# Reading a Mixed Surface: Designing a Two-Helix Binder Against an OmpW Family Protein

The target is an OmpW family protein, a relative of the β-barrel proteins found in the outer membranes of Gram-negative bacteria. The site poses a mixed chemical problem. Greasy side chains lie beside polar ones, and glycine-containing loops expose backbone that can hydrogen-bond. A binder has to cover the nonpolar parts without leaving the polar groups unsatisfied.

The structures and rankings below are all a prediction model's opinion of the interface; none was measured in a lab.

Target sequence: MHVQTHPPFPIPRAIATAAMALFACGGAWAQKAGDIVLGAGWLRYAPRDRSTPLRFTSPVEQEVPGSGSSLSHADTLGLNAHYFLTDNWAIEGVFGIPPRLKLQGAGTLAGIGELGSARLYGPSLLAKYFFGQPTDKWRLAAGLGVTYAHFSDVQLTGGLQSTLGGALGLPAGASSTRAKIDSRFGPVFALGATYAFTDRLGLTLSVSYVHMKTKAKLTTYANGNAVATSESGLTLNPVVPFAYLTYKF

Starting binder, a 66-residue minibinder: SNMSPEERKNFLALAQFPADYRLNVAKLYRKRIAEGKDSGLMRAIYRLLIIRIRASKPILEKLKAQ

Predicted structure:
């Protein structure tokens, strides 16, 4: 006697746990609550960014007048998973291939062109509410959660490196500058609509917004010694459209 | 050159800022050298600052006059 069609399962709890673990690898028997939905598709990171002027903090504290920067948009492969707690509530994890964001000079820094780039790791965890009923072909969804933004592989262009070293009178190649961008948590808000093609396959279009600010901190070295520091604030505030196909296990 | 007014303003600001910053750093380093709170690297940078300040002054005056 193996399969029951109504919760709770009549099978002893230890056997049911083992059976769910085994069938998690090969498929799902649970209906409604406990459903797992995986998604993959096109994700765009579209910053609504603002920067503060570049400011030297040592040896002398001084702002570069009218300086600024702007971020490029990036496209990547987005992945997500929904775990349904009820017919209307799910937990969503969002992740994907980390995009490389490029920073362009603006204002007095516009002549440099590209200032640098970094790879953004930005996983998100959301509580999602799905309007309507599981049998509906269309369901709207709204979500609230948190994103963690981590920047790695920070690269600075030769133009920016020469400008920072040149402010101390150092010739090209006599200095190097390294940058770190603070990791931050920020709230994420999402709206979406899903369309069911079949009982297992669907298409979702969603747009999210993350409220996110960070700071870039730069250190300029000569002969292995820190000789100057500078910083700039970065407001990211991305709008993130995400179009993905879904599969319900 | 055929710079727009905004492009010219940004060019002049970017040219003027290093001259101003170098003067301020040179003043700080001169004080530290006089107080004996210096290093060989600080003295080398100070000499480079003075060279750059002297070289840039007439060029900046010419650019501002245009």
């Amino acid at each position: 006697m193996h399969v029951q069609t109504h919760p709770p399962f009549p099978i002893p709890r230890a056997i049911a746990t083992a059976a769910m673990a085994l069938f998690a690898c090969g498929g799902a028997w649970a209906q409604k609550a406990g459903d797992i939905v995986l998604g993959a598709g096109w994700l765009r990171y579209a910053p609504r960014d603002r920067s503060t002027p570049l400011r030297f903090t040592s040896p002398v504290e001084q702002e570069v007048p009218g300086s600024g920067s702007s971020l490029s948009h990036a496209d990547t492969l987005g992945l997500n998973a929904h775990y349904f707690l009820t017919d209307n509530w799910a937990i969503e994890g969002v992740f994907g291939i980390p995009p490389r964001l490029k920073l362009q000079g603006a204002g007095t820094l516009a002549g440099i062109g590209e200032l640098g780039s970094a790879r953004l790791y930005g996983p998100s965890l959301l509580a999602k509410y799905f309007f309507g009923q599981p049998t509906d072909k269309w369901r709207l969804a709204a979500g609230l959660g948190v994103t963690y933004a981590h920047f790695s592989d920070v690269q600075l262009t030769g133009g920016l490196q020469s400008t920072l070293g040149g402010a101390l009178g150092l010739p090209a190649g006599a200095s190097s500058t390294r940058a770190k961008i603070d990791s931050r948590f920020g709230p994420v808000f999402a709206l979406g609509a899903t369309y069911a093609f079949t009982d297992r396959l669907g298409l979702t279009l969603s747009v999210s917004y993350v409220h996110m600010k960070t700071k870039a901190k730069l250190t300029t070295y000569a002969n292995g010694n820190a000789v100057a520091t500078s910083e700039s604030g970065l407001t990211l505030n991305p709008v993130v459209p995400f179009a993905y196909l879904t599969y319900k296990f | 050159s055929n710079m727009s007014p905004e492009e010219r303003k940004n060019f002049l600001a970017l040219a003027q800022f290093p001259a101003d910053y170098r003067l301020n750093v040179a003043k700080l380093y001169r004080k530290r050298i006089a107080e004996g709170k210096d290093s060989g690297l600080m003295r080398a940078i100070y000499r480079l600052l003075i060279i750059r300040i002297r070289a840039s002054k007439p060029i900046l005056e010419k650019l501002k006059a245009q």

The binder meets this site with two helices. Each variant below is compared with the parent sequence, meaning the best design so far.

## F17T and Y29Q

Problem: Phe17, on the binder's first helix, packs against the target's Phe56, Gln62, Glu63, Val64 and Pro65. Tyr29, further along that helix, packs on the target's Pro59. F17T and Y29Q replace both aromatic side chains with polar ones. Can the site manage without the rings?

Solution: This variant ranks far lower, so the parent sequence stays. The model no longer settles on a pose it trusts, leaving no new contacts to read. Losing aromatic surface from a largely nonpolar contact is a likely reason, but the pair cannot be separated.

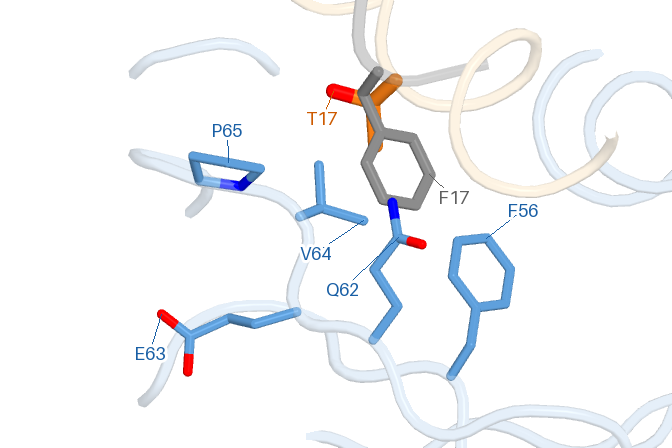
Close-up of F17T, with the old side chain in gray, the new one in orange, and the target's Phe56, Gln62, Glu63, Val64 and Pro65 in blue. Only one of the repeated predictions is pictured each time, with dashes for its possible hydrogen bonds; the discussion ignores those that don't recur across predictions.

## A44E

Problem: Ala44 sits on the binder's second helix and has no steady contact with the target. A44E gives it a longer, negatively charged side chain. Does a charge here matter?

Solution: The variant is level with the parent sequence, which is kept. Glu44 finds no steady partner either. Elsewhere, binder Arg52 loses its hydrogen bond to the backbone of target Gly169, yet the ranking hardly moves. The simplest inference is that position 44 lies too far from the target to have much influence.

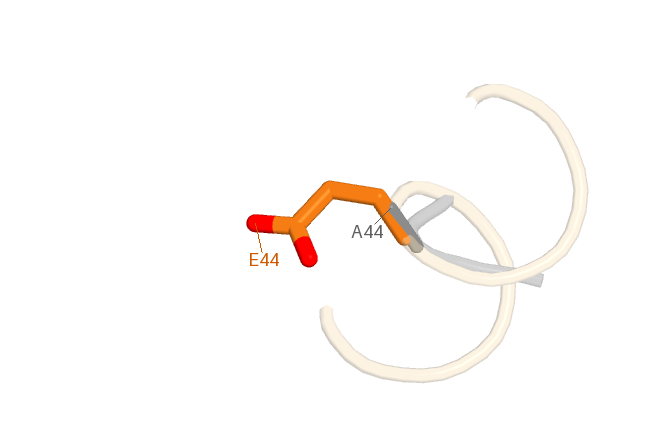
Close-up of A44E, where no target residue is close enough to be drawn.

## Y21M

Problem: Tyr21, on the first helix, packs on the target's Phe56, Val60, Gln62 and Ala167, and its side chain hydrogen-bonds to the backbone of Ser58 and Val60. Y21M offers a flexible, nonpolar chain instead. Is greasy bulk enough?

Solution: The change is predicted to impair binding, and the parent sequence stays. Met21 still packs on the same four residues, but both hydrogen bonds are gone. Binder Arg52 also shifts its hydrogen bond from the backbone of Gly169 to that of Leu170. Methionine lacks both the ring and the hydroxyl, and either loss could be responsible.

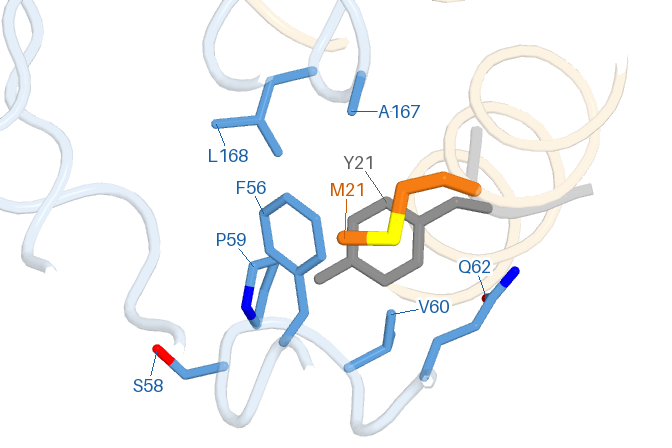
Close-up of Y21M with the target's Phe56, Ser58, Pro59, Val60, Gln62, Ala167 and Leu168.

## R22H and L23I

Problem: Arg22, on the first helix, hydrogen-bonds to the backbone of target Gly166. Its neighbor Leu23 has no steady target contact. R22H brings in a smaller aromatic ring that can still hydrogen-bond, while L23I only reshapes a nonpolar side chain. Does the pair help or hurt?

Solution: The variant is superior by the score and becomes the parent sequence, with both changes carried forward. His22 hydrogen-bonds to the backbone of Gly166 and Gly169 and packs on Ala167 and Gly169. Ile23 still touches nothing steadily. A compact polar ring may suit this small-residue surface, though the two changes were never tested apart.

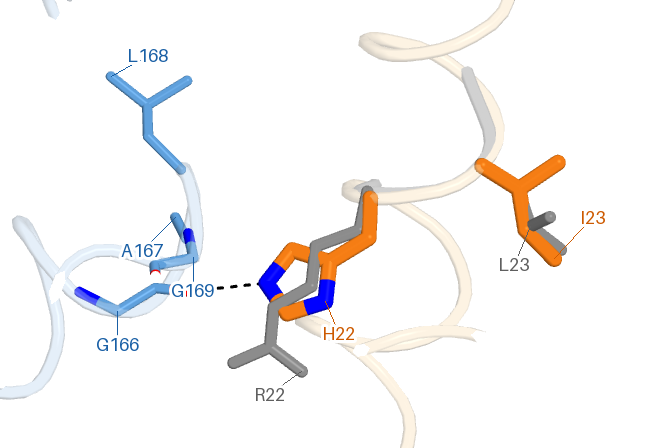
Close-up of R22H and L23I with the target's Gly166, Ala167, Leu168 and Gly169.

## S56D

Problem: Ser56, on the second helix, makes no steady contact with the target. S56D swaps a small polar side chain for a negatively charged one. Can a change away from the interface register at all?

Solution: It does: the variant ranks higher, and S56D is carried forward. Asp56 has no steady target contact, so the interface does not explain the gain.

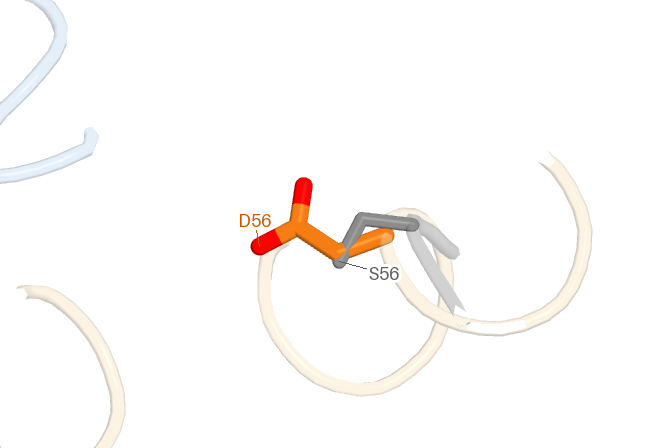
Close-up of S56D, where no target residue is close enough to be drawn.

## N10Y and H22I

Problem: Asn10, on the first helix, hydrogen-bonds to the backbone of target Gly107 and packs on Gly107 and Thr108. His22 hydrogen-bonds to the backbone of Gly166 and packs on Ala167 and Gly169. N10Y adds a large ring, and H22I trades a polar ring for a purely nonpolar chain. Can bulk stand in for hydrogen bonding?

Solution: The pair is predicted to destabilize the complex severely, and the parent sequence stays. No trustworthy pose remains, so the new contacts are unknown. Isoleucine's side chain cannot hydrogen-bond, which may contribute, but the blame cannot be divided between the two positions.

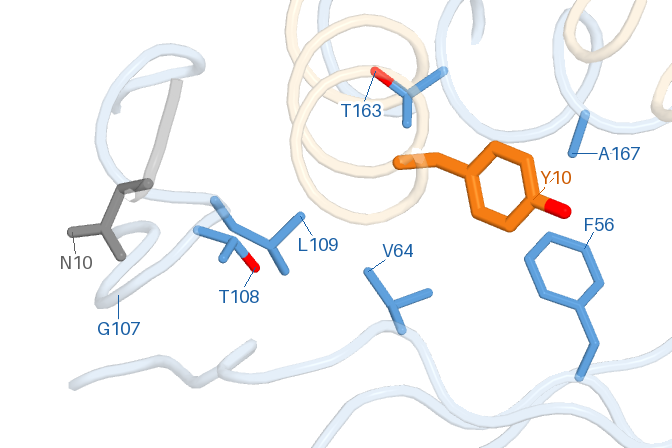
Close-up of N10Y, laid onto the earlier design's pose, with the target's Phe56, Val64, Gly107, Thr108, Leu109, Thr163 and Ala167.

## N10Y and D20I

Problem: Asn10 holds the same contacts with Gly107 and Thr108. Asp20, also on the first helix, only grazes target Gln62. N10Y is now paired with D20I, which replaces a charge with a nonpolar side chain. How does the large ring fare in this company?

Solution: The variant is inferior by the score, and the parent sequence is retained. Tyr10 packs on Thr108 but loses Gly107 and the hydrogen bond to its backbone. Ile20 still only grazes Gln62. Nearby, binder Leu14 gains Thr108 as Ala13 loses it, and Asn24 gains Val60. The missing hydrogen bond is a plausible cost, though D20I may also play a part.

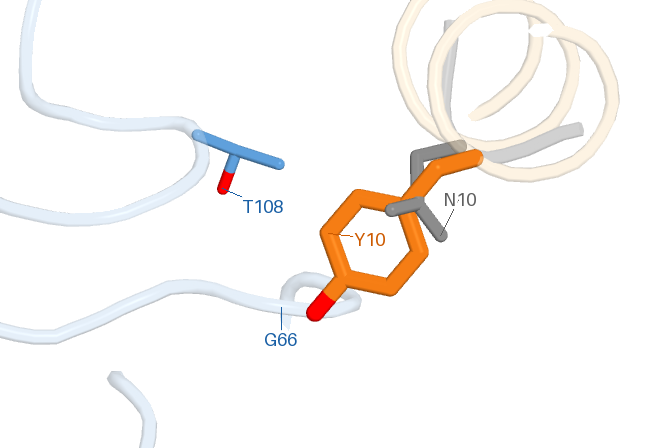
Close-up of N10Y, with the old binder laid onto the new pose, and the target's Gly66 and Thr108.

## F17Y and L49Y

Problem: Phe17 packs on the target's Phe56, Gln62, Glu63, Val64 and Pro65, while Leu49, on the second helix, packs on Leu168. F17Y adds a hydroxyl to the ring, and L49Y puts a larger, partly polar ring in place of an aliphatic chain. Will these spots accept tyrosine?

Solution: The variant falls far below the parent sequence, which stays in place. The model again loses confidence in the pose, and no replacement contacts can be described. Adding polar hydroxyls at two packing positions is one possible cause, but nothing here shows which change matters more.

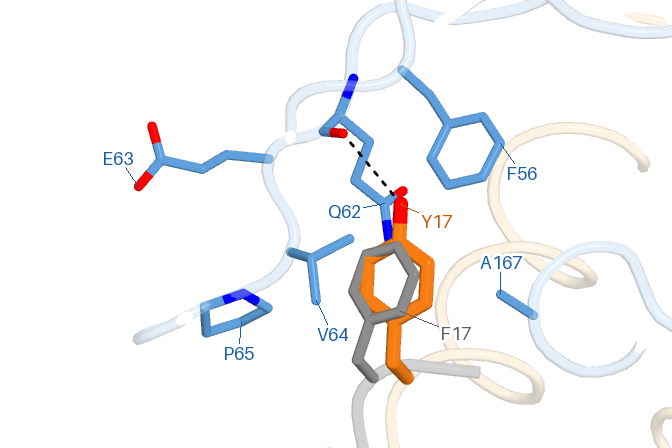
Close-up of F17Y with the target's Phe56, Gln62, Glu63, Val64, Pro65 and Ala167.

## Y21I and R52H

Problem: Tyr21 packs on the target's Phe56, Val60, Gln62 and Ala167 and, in this parent sequence, hydrogen-bonds to the backbone of Val60. Arg52, on the second helix, packs on Gly169. Y21I installs a branched aliphatic chain, and R52H a smaller polar ring. Do the contacts survive?

Solution: Binding is predicted to be badly impaired, so neither change is kept. Ile21 touches the same four residues but loses the hydrogen bond, and His52 still packs on Gly169. Binder Asn24 gains Val60, while Ala13 loses Thr108, Leu28 loses Val60 and Leu41 loses Val227. Loss of the aromatic ring at position 21 is a reasonable suspect, with R52H a possible accomplice.

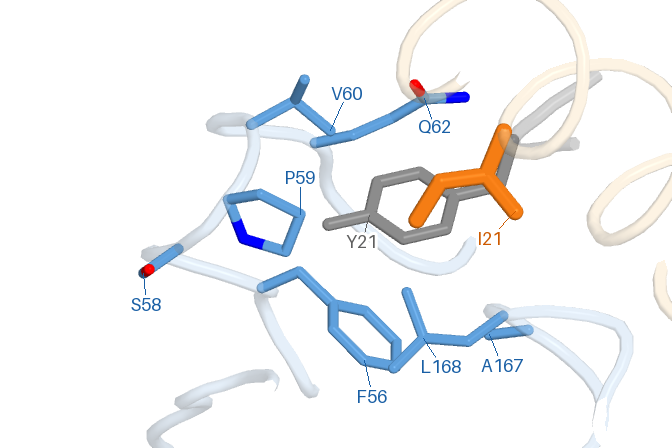
Close-up of Y21I with the target's Phe56, Ser58, Pro59, Val60, Gln62, Ala167 and Leu168.

## P18M

Problem: Pro18, on the first helix, has no steady contact with the target. P18M replaces its compact ring with a long, flexible, nonpolar side chain. Is there anything for it to reach?

Solution: The change is predicted to stabilize the complex, and P18M joins the parent sequence. Met18 packs on the target's Thr163, Gly166 and Ala167, and binder Asn24 gains packing on Val60. The likely benefit is extra nonpolar contact from a position that previously offered none.

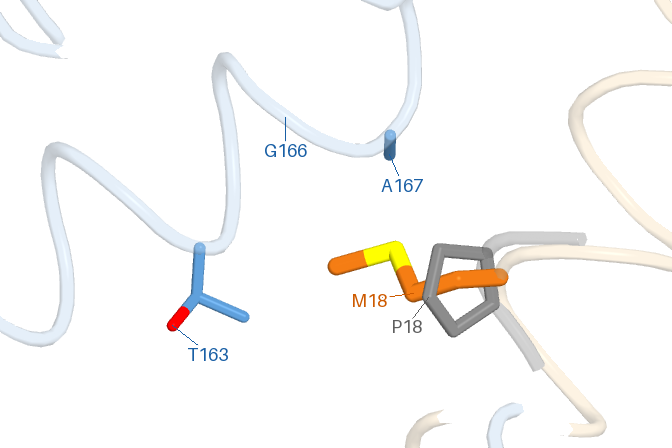
Close-up of P18M with the target's Thr163, Gly166 and Ala167.

## L48E

Problem: Leu48, on the second helix, makes only glancing contact with the target's Gly169, Leu170 and Pro171. L48E swaps its nonpolar side chain for a charged one. Does the edge of the interface care?

Solution: Hardly, by this prediction: the two designs rank about equally, and the parent sequence stays. Glu48 skims Gly169 alone. Since leucine had little contact to lose, the small effect is unsurprising.

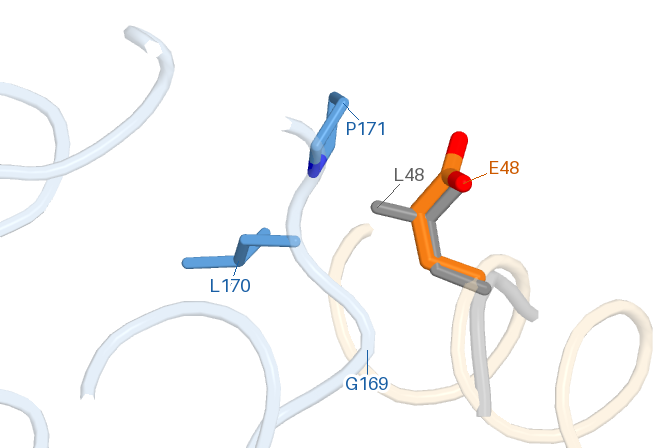
Close-up of L48E with the target's Gly169, Leu170 and Pro171.

## L14N and L41Q

Problem: Leu14, on the first helix, lightly touches the target's Val64, Thr108 and Leu109. Leu41, on the second, packs on Ala222, Asn225 and Val227. L14N and L41Q make both positions polar. Can hydrogen bonds repay the lost greasy surface?

Solution: The variant ranks lower, and the parent sequence is kept. Asn14 only brushes Thr108. Gln41 hydrogen-bonds to the backbone of Ala222 and to Asn225, and packs on Ala222, but no longer packs on Val227. Reduced nonpolar contact may outweigh the new hydrogen bonds, though the share owed to each change is unknown.

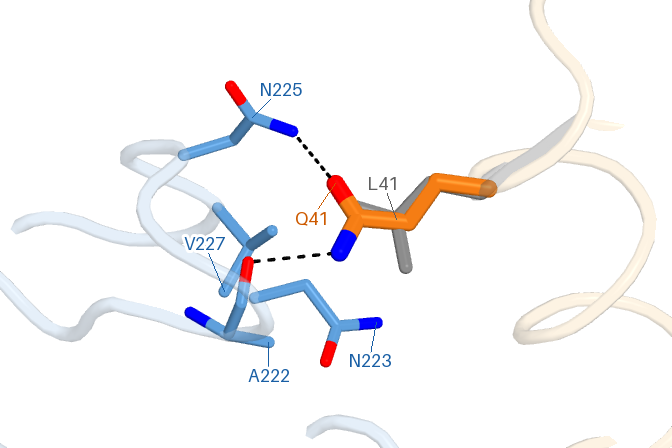
Close-up of L41Q with the target's Ala222, Asn223, Asn225 and Val227.

## Y21F

Problem: Tyr21 combines ring packing on Phe56, Val60, Gln62 and Ala167 with a hydrogen bond to the backbone of Val60. Y21F removes only the hydroxyl. How much does that group contribute?

Solution: Little that the ranking can detect; the variant matches the parent sequence, which stays. Phe21 packs on the same four residues without the hydrogen bond, and binder Asn24 loses its packing on Val60. Set beside the weaker Y21M, this suggests that the aromatic ring matters more than the hydroxyl.

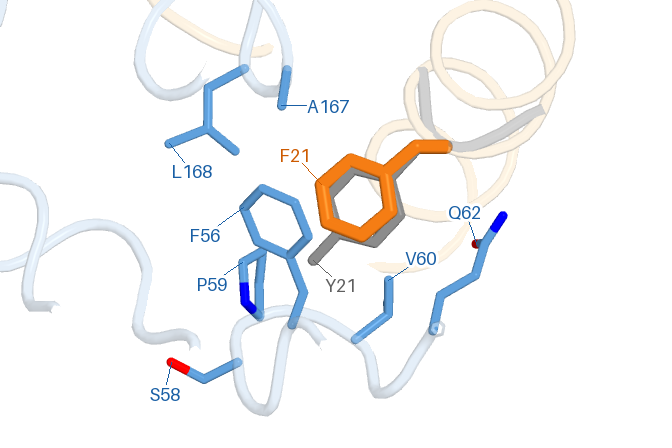
Close-up of Y21F with the target's Phe56, Ser58, Pro59, Val60, Gln62, Ala167 and Leu168.

## I45L

Problem: Ile45, on the second helix, packs on the target's Leu168 and Val227. I45L keeps the size and greasiness but moves the branch point. Is the exact shape important?

Solution: No clear difference emerges, and the parent sequence is retained. Leu45 keeps Val227 but exchanges Leu168 for Leu170, while binder Leu41 loses Ala222. Similar nonpolar character probably explains the similar ranking.

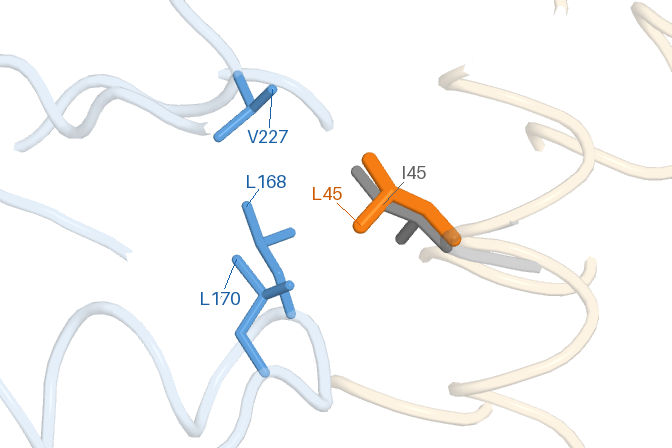
Close-up of I45L with the target's Leu168, Leu170 and Val227.

## L41K

Problem: Leu41 packs on the target's Ala222, Asn225 and Val227. L41K introduces a long side chain with a positive charge at its end. Can it serve both the polar and nonpolar neighbors?

Solution: The variant holds its rank without improving on the parent sequence, which remains. Lys41 hydrogen-bonds to the backbone of Ala222 and still packs on Asn225 and Val227. Its long carbon chain may preserve enough nonpolar contact to offset the added charge.

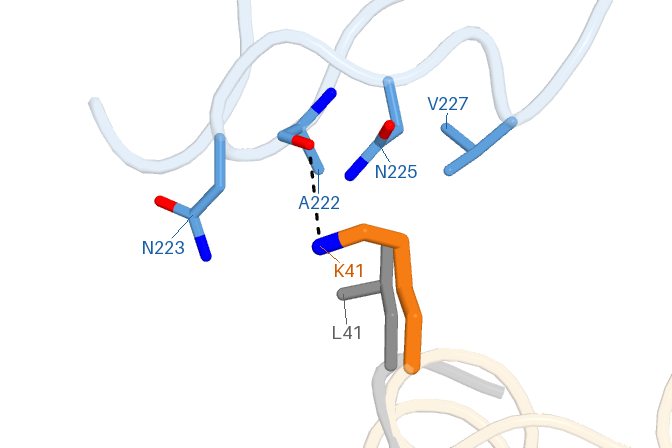
Close-up of L41K with the target's Ala222, Asn223, Asn225 and Val227.

## The best design

The overall best design carries R22H, L23I, S56D and P18M. It ranks far higher than the starting binder, and the model is confident in its interface.

Final sequence: SNMSPEERKNFLALAQFMADYHINVAKLYRKRIAEGKDSGLMRAIYRLLIIRIRADKPILEKLKAQ

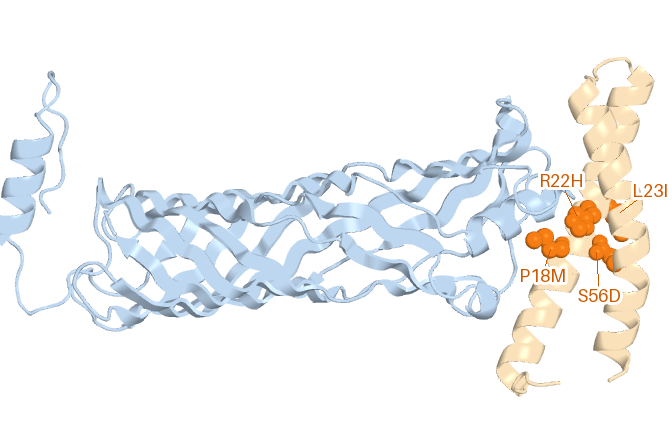
The whole final complex, with the target in pale blue, the binder in pale orange, and the side chains that differ from the start as orange spheres.

## What this target wants from a binder

The predictions favor a first helix that does most of the work. Position 21 wants an aromatic ring: phenylalanine matches tyrosine, while methionine ranks lower, as does isoleucine in a paired variant. Keeping phenylalanine at 17 is the cautious choice, since both variants that changed it fell far behind, each alongside a second change. Position 18 favors a long nonpolar side chain that can reach Thr163, Gly166 and Ala167.

Polar side chains belong where the target exposes backbone. Asn10 serves Gly107, and both variants with tyrosine there lost ground, though never by that change alone. His22 serves Gly166, and its arrival coincided with a gain shared with L23I.

The second helix supplies nonpolar packing near Leu168 and Val227. Position 45 accepts isoleucine or leucine, and 41 tolerates lysine as well as leucine. Glutamine at 41 appeared only in a weaker pair, so it remains doubtful.

Avoid trading aromatic rings for small or polar side chains at the core of the first helix, or giving up backbone hydrogen bonds for bulk alone. Positions 44 and 48 have little predicted influence, while S56D is a reminder that some gains have no explanation in the contacts.